User: The target is a GTA-gp10 family protein from Pelagibacterium.

Target sequence: MAIPTKGEHTVTVGAGEFTLAFTLGACAAIEGQFEGRGLQSILADVQGDDPKVTTLLVIIWAGLKKHHSLTLDEVGDLVTMEEAPLWGEAIAKGLASGSSEARGEANPRKAAKAR

Starting minibinder: MSSSVRRELIFIGISFIAAFSKNPELRKEIAEAIKEYRRRGDDDPESLERLVEKVFEIVERHR

Predicted starting complex, target first:
Amino acid sequence: MAIPTKGEHTVTVGAGEFTLAFTLGACAAIEGQFEGRGLQSILADVQGDDPKVTTLLVIIWAGLKKHHSLTLDEVGDLVTMEEAPLWGEAIAKGLASGSSEARGEANPRKAAKAR
Amino acid sequence: MSSSVRRELIFIGISFIAAFSKNPELRKEIAEAIKEYRRRGDDDPESLERLVEKVFEIVERHR
């Protein structure tokens, strides 16, 4: 029975398993790719009707830096159009589940519903 | 990581799901869920988690 590392999430795709970790280093790496822009402005680019794929790839690349040694070009080759939703799921689930895990583990009811 | 950055990264994950879906109904439902979340104005972590759960329910219905 494996307990996921808090704040990190593993995505499994055709190329293998990759771990996303959004540390301060990851945030700094994102800002380094977009000179003169703060992180909030950069992240807003992907939430519109026509999100910028390049910004999404930079975010994934930055999340992979802690555990993997991939260039941005290599990340661009890694993330296929067909598997792109899996990467989005991993980001959303990994960052959201930290709050959910704390809720579940604080309840002494029993481990039967938790594994 | 600040709570606002965490929230924006979660939204990016959700937007990535919708942006690469070939299903226009899936994209529409996700956009509506985000609008409803923002209209309510609840900023607590549990409300954000509920949005993510709703998005995944939408994804499973269209899979």

All structures and binding effects here are model predictions, not experimental findings.

In the first round, what do the binder replacements Ser15 to Arg, Phe16 to Gln and Glu46 to Arg do?

Reply: Predicted binding is improved, making this the parent sequence. On helix 1, Ser15 only grazes the target, whereas Arg15 reaches target Gln47 and hydrogen-bonds to its backbone. Gln16 keeps Phe16's packing on target Leu56 and Gly88, loses Ile60, and hydrogen-bonds to Ala84's backbone. Position 46 makes no lasting contact. The new bonds may outweigh the lost packing.

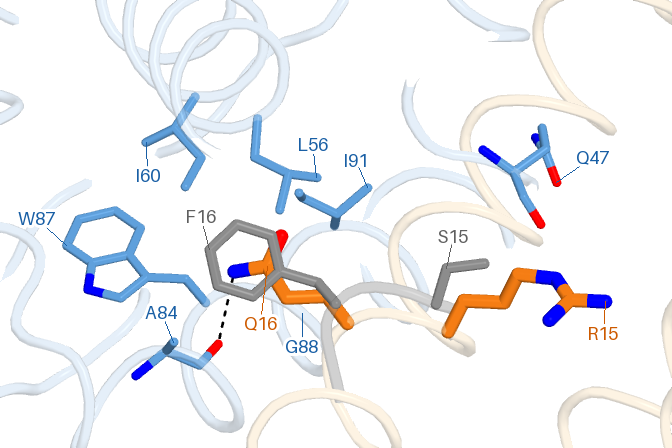
Phe16 to Gln and Ser15 to Arg by target Gln47, Leu56 and Ala84, with old side chains gray, new ones orange and target residues blue. The close-ups each come from a single predicted structure, whose polar contacts are dashed; the description keeps to bonds found in a majority of the models.

User: What about Arg6 to Tyr, Ile17 to Leu and Ser21 to Arg?

Reply: The modelled interface deteriorates sharply, leaving no reliable pose. In the parent, Arg6 hydrogen-bonds to target Leu95's backbone, Ile17 rests on target Gly88 and Glu89, and Ser21 is peripheral. Tyrosine may be too rigid to mimic arginine.

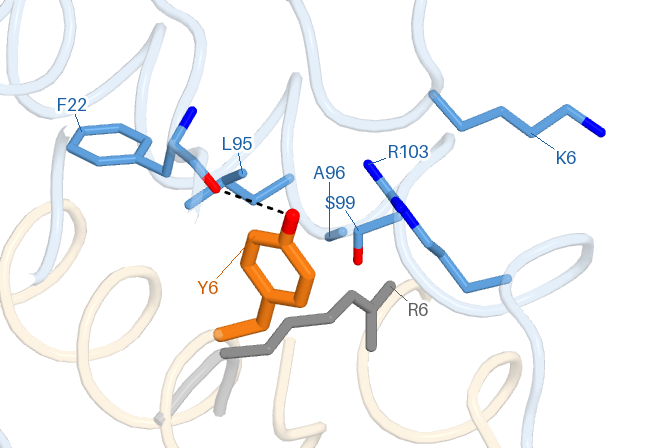
Arg6 to Tyr beside target Leu95 and Ala96.

User: And Arg6 to Tyr with Val52 to Tyr and Phe56 to Tyr?

Reply: Predicted binding is greatly reduced, again without a settled pose. Besides replacing Arg6, this enlarges two helix 3 residues, possibly crowding Val52's contact with target Ala96 and Phe56's with target Glu89, Ala92 and Lys93.

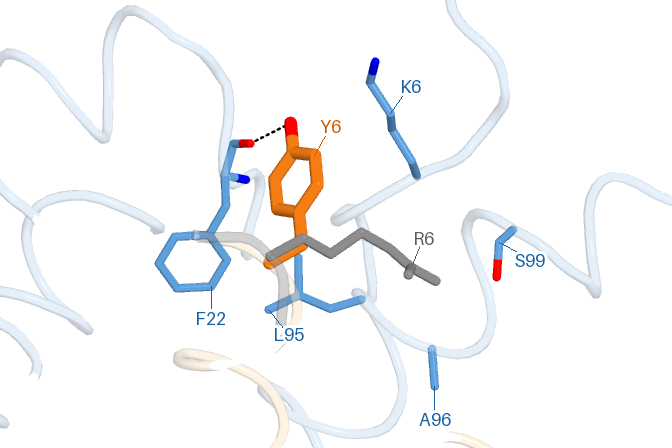
Arg6 to Tyr near target Phe22 and Leu95.

User: How do Arg6 to Met, Glu49 to Asp and Arg63 to Thr fare?

Reply: They come out behind in the prediction. Met6 trades target Leu95 for Ser99, and Thr63 loses the salt bridge to target Glu89. Asp49's new hydrogen bond to target Ser100 apparently cannot compensate.

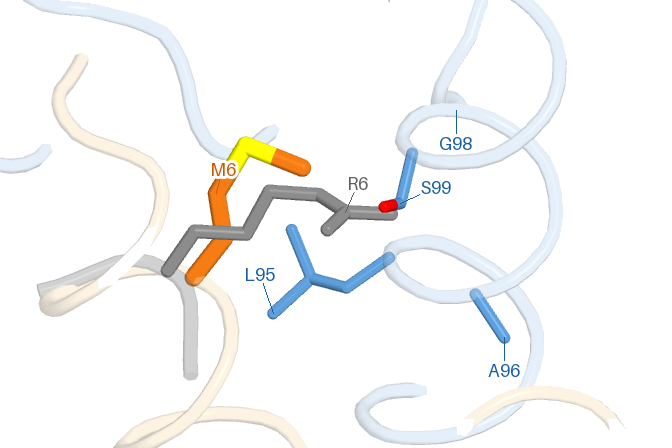
Arg6 to Met by target Leu95 and Ser99.

User: Next, Met1 to Ser, Gly13 to Ala and Arg46 to Glu?

Reply: The set is predicted to be severely damaging, and the binder's placement becomes uncertain. Serine probably cannot match Met1's packing on target Phe22 and Cys27. Alanine adds bulk near target Gly88 and Ala92, while position 46 has no steady contact to lose.

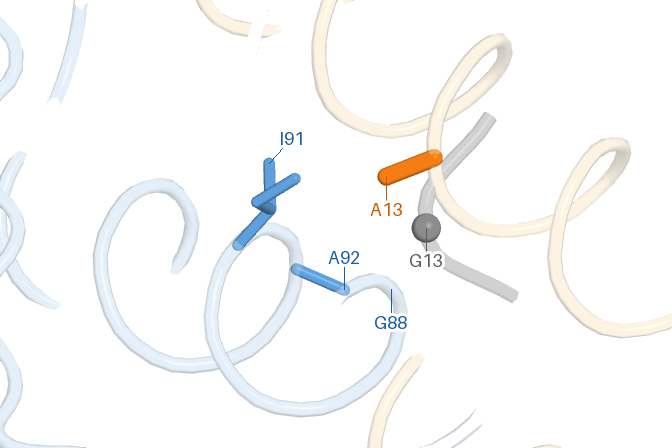
Gly13 to Ala facing target Gly88, Ile91 and Ala92.

User: What comes of Ile10 to Val, Gly13 to His and Phe20 to Met?

Reply: They are expected to reduce affinity greatly, and no dependable pose emerges. Ile10 normally meets target Leu95 and Ala96, and Phe20 covers target Leu56, Met81, Ala84 and Pro85. Shrinking both could loosen the fit, while histidine may not fit in glycine's space.

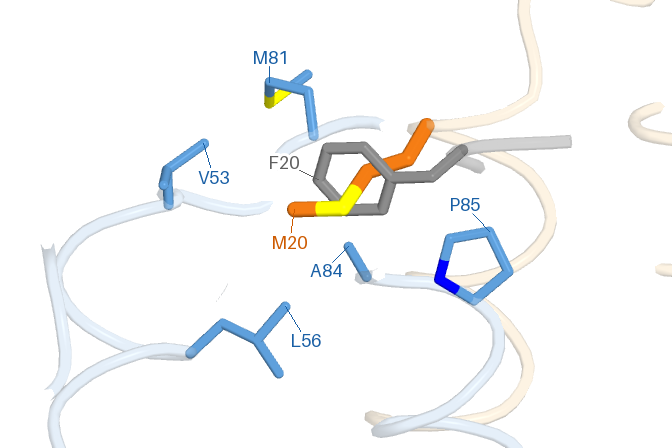
Phe20 to Met among target Leu56, Met81 and Pro85.

User: And Leu9 to Asp with Glu49 to Lys?

Reply: This pair falls far behind in the prediction, without a credible pose. Leu9 sits among target Phe22, Leu43 and Leu95, where burying a charge is likely costly. Glu49 only skims the target, making its reversal a weaker suspect.

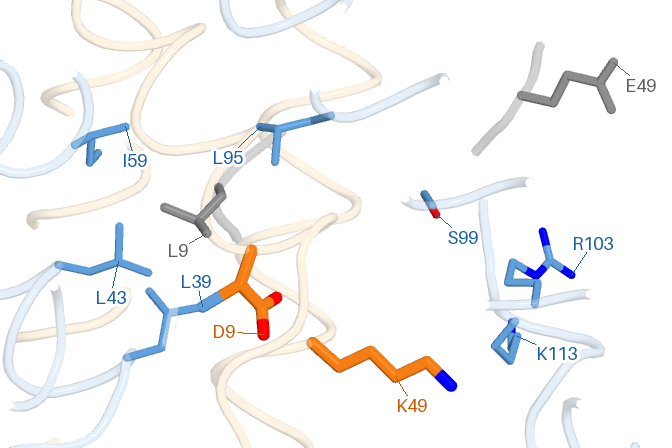
Leu9 to Asp and Glu49 to Lys with target Leu43, Leu95 and Ser99.

User: What about Ser4 to Arg, Val5 to Thr and Gln16 to Leu?

Reply: Predicted binding is essentially unchanged, so the parent stays. Arg4 loses serine's hydrogen bond to target Gln40, but Thr5 supplies one while still touching target Leu39. Leu16 keeps glutamine's packing without its backbone bond. Gains and losses may cancel.

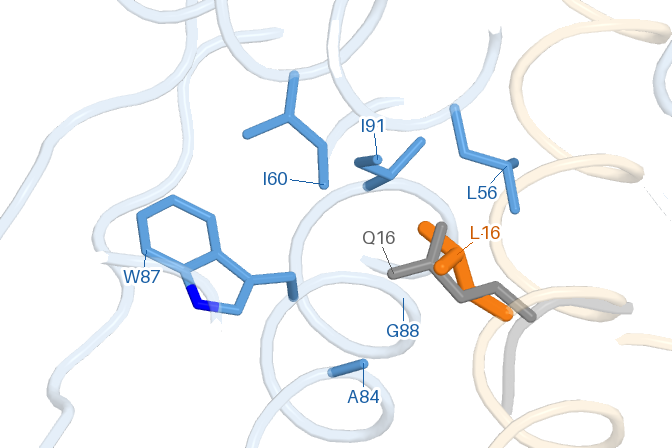
Gln16 to Leu between target Leu56, Ala84 and Gly88.

User: How about Ile10 to Val, Gln16 to Glu and Arg63 to Met?

Reply: The modelled interface deteriorates badly, with no trustworthy pose. Glutamate cannot donate Gln16's hydrogen bond to target Ala84 and brings charge to a site that accepts neutral residues. That may contribute, as may trimming Ile10 and removing Arg63's salt bridge.

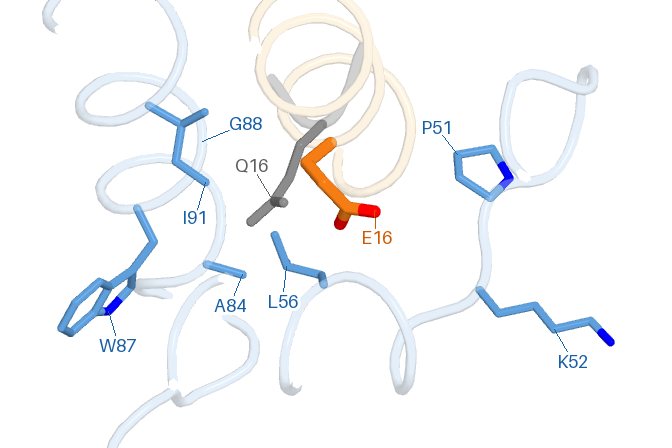
Gln16 to Glu near target Leu56, Ala84 and Gly88.

User: What happens with Met1 to Phe, Arg15 to Asn and Glu49 to Asp?

Reply: Predicted binding is reduced. Phe1 keeps methionine's contacts and adds target Leu95, and position 49 stays marginal. The likelier cost is Asn15, seemingly too short to retain arginine's bond to target Gln47.

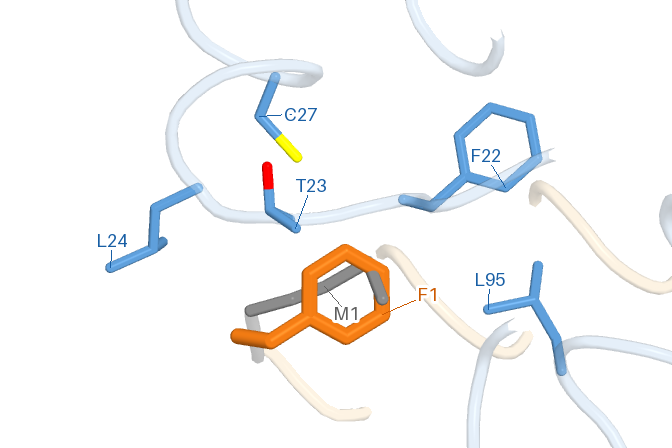
Met1 to Phe by target Phe22, Cys27 and Leu95.

User: And Phe20 to Ile with Arg38 to Asp?

Reply: They are predicted to be highly damaging, leaving the pose unresolved. Branched isoleucine may not cover the target's Met81 and Pro85 patch as the flat ring does. Arg38 has no steady target contact in the parent, though reversing its charge could disturb the binder itself.

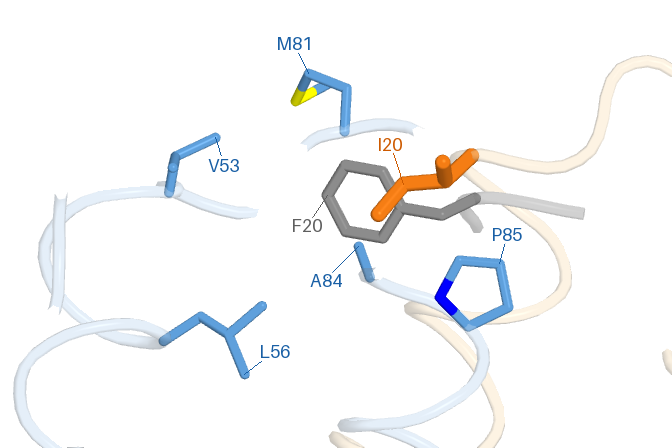
Phe20 to Ile at target Met81, Ala84 and Pro85.

User: What do Phe11 to Leu and Glu53 to Asn do?

Reply: They come out ahead in the prediction and join the parent sequence. Position 11 only brushes target Gln47 before and after, and position 53 stays uninvolved. Binder Met1 gains target Leu95, but the contacts offer no clear explanation.

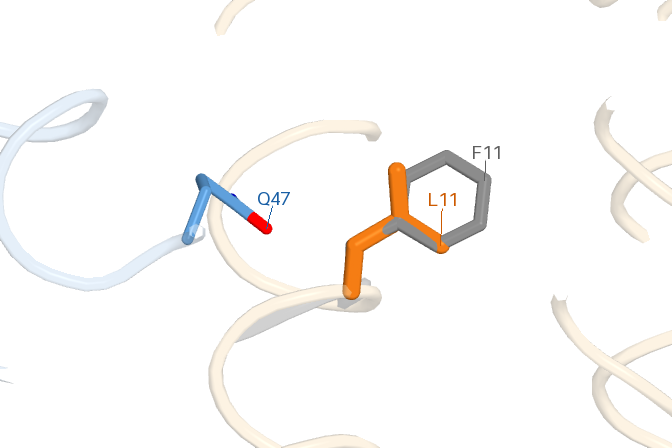
Phe11 to Leu beside target Gln47.

User: Next, Val5 to Leu, Gly13 to Ala and Ala19 to Arg?

Reply: These are expected to reduce affinity. Leu5 leaves target Leu39, Ala13 presses on target Ile91 and Ala92, and Arg19 newly bonds to target Pro51's backbone. The pose shifts, costing binder Met1 and Ser4 their contacts with target Phe22 and Gln40, respectively. Added bulk may be displacing the helix.

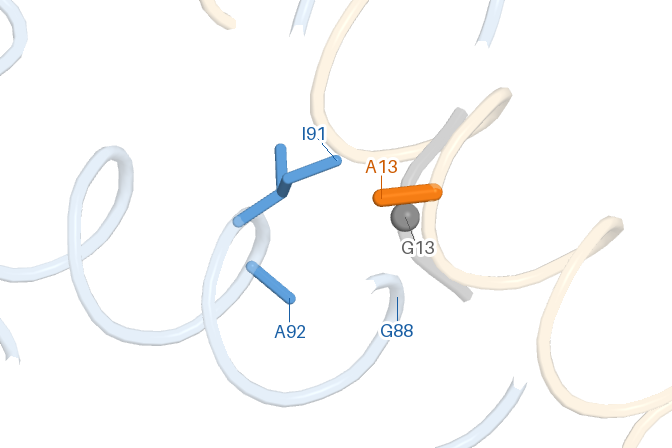
Gly13 to Ala against target Ile91 and Ala92.

User: What about Met1 to Gln, Ile12 to Thr and Arg63 to Gly?

Reply: Predicted binding is sharply reduced. Gln1 and Gly63 lose their predecessors' target contacts. Ile12 spans target Leu43, Val46, Gln47 and Ile59, but smaller, polar Thr12 keeps only Val46. Losing so much hydrophobic packing alongside the salt bridge probably explains the drop.

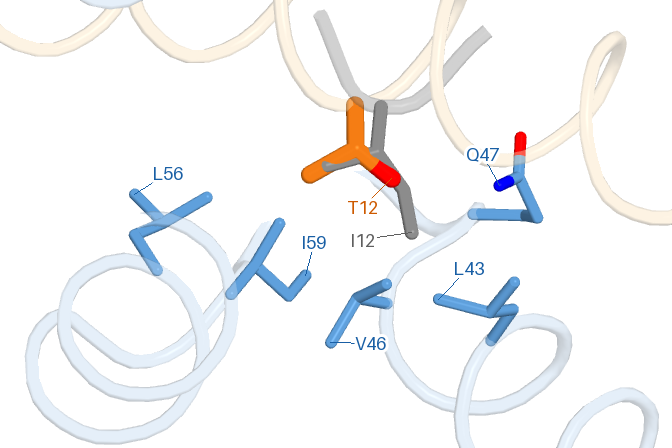
Ile12 to Thr among target Leu43, Val46 and Ile59.

User: And Ala19 to Arg with Val59 to Ile?

Reply: The pair is predicted to be tolerated, with little net change, and is not kept. Arg19 gains packing on target Pro51, while Ile59 touches target Glu89 as valine does. Binder Gln16 loses its backbone bond, perhaps offsetting the gain.

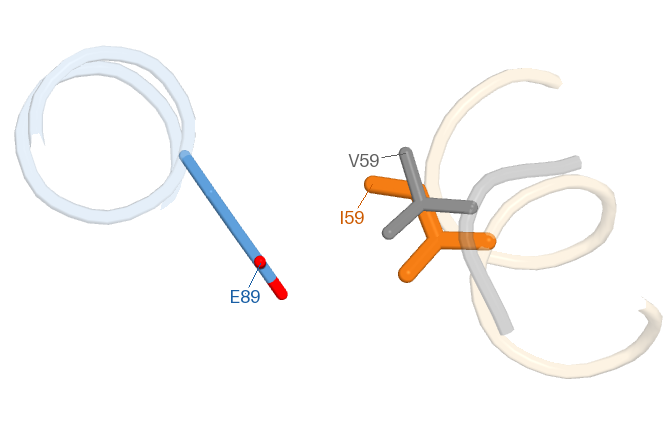
Val59 to Ile beside target Glu89.

User: How do Glu8 to Gln, Ile14 to Phe and Asp42 to Gly fare?

Reply: The modelled interface improves, and all three are carried forward. Gln8 keeps a backbone hydrogen bond with target Gln47, but gives up glutamate's other bond there and its Leu43 packing, bonding to target Gln40 instead. Phe14 rests on target Ala92, which isoleucine scarcely reaches, and binder Ile17 gains target Pro85. Loop position 42 stays out of contact. No single replacement can be credited.

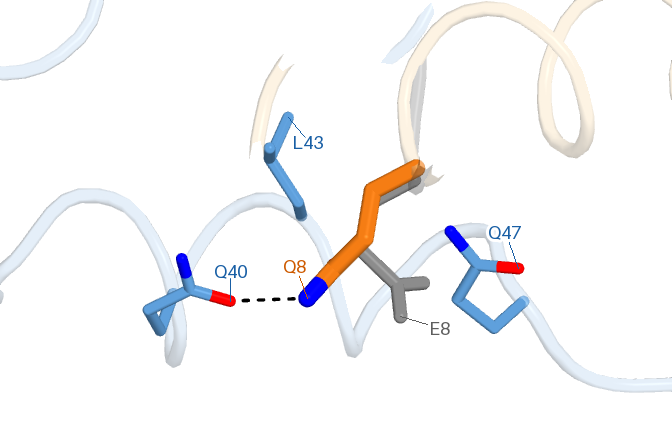
Glu8 to Gln near target Gln40, Leu43 and Gln47.

User: Which design is best overall?

Reply: The one combining the replacements of rounds 1, 12 and 16, which is far ahead of the start in the prediction and has a confidently modelled interface.

Its sequence: MSSSVRRQLILIGFRQIAAFSKNPELRKEIAEAIKEYRRRGGDDPRSLERLVNKVFEIVERHR

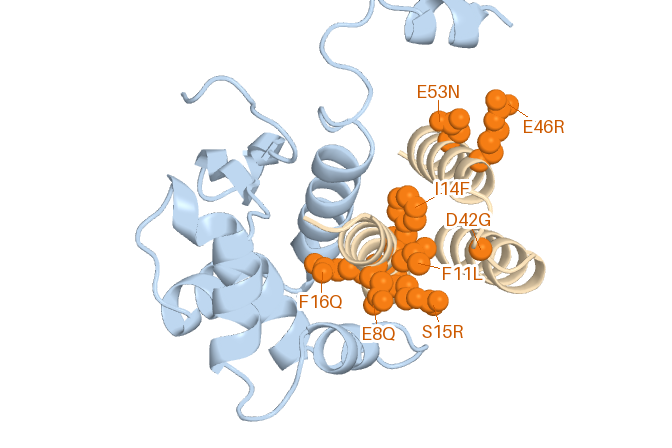
The whole final complex, target pale blue and binder pale orange, with side chains that differ from the start as orange spheres.

User: What does this target want from a binder?

Reply: The predictions favor a helix with a hydrophobic face: binder Met1 and Leu9 on target Phe22 and Leu95, Ile10 by target Ala96, Ile12 on target Leu43 and Ile59, and aromatic Phe20 over target Met81 and Pro85. Binder Phe14 and Phe56 add packing on target Ala92.

They also favor hydrogen-bond donors, with binder Arg6, Arg15 and Gln16 reaching the backbones of target Leu95, Gln47 and Ala84, respectively. Binder Gln8 pairs with target Gln40, and Arg63 with target Glu89.

Because replacements come in groups, individual preferences are inferences. The predictions argue against negative charge at binder positions 9 and 16, polar residues at 1 and 12, smaller side chains at 10 and 20, tyrosine at 6, and anything larger than glycine at 13.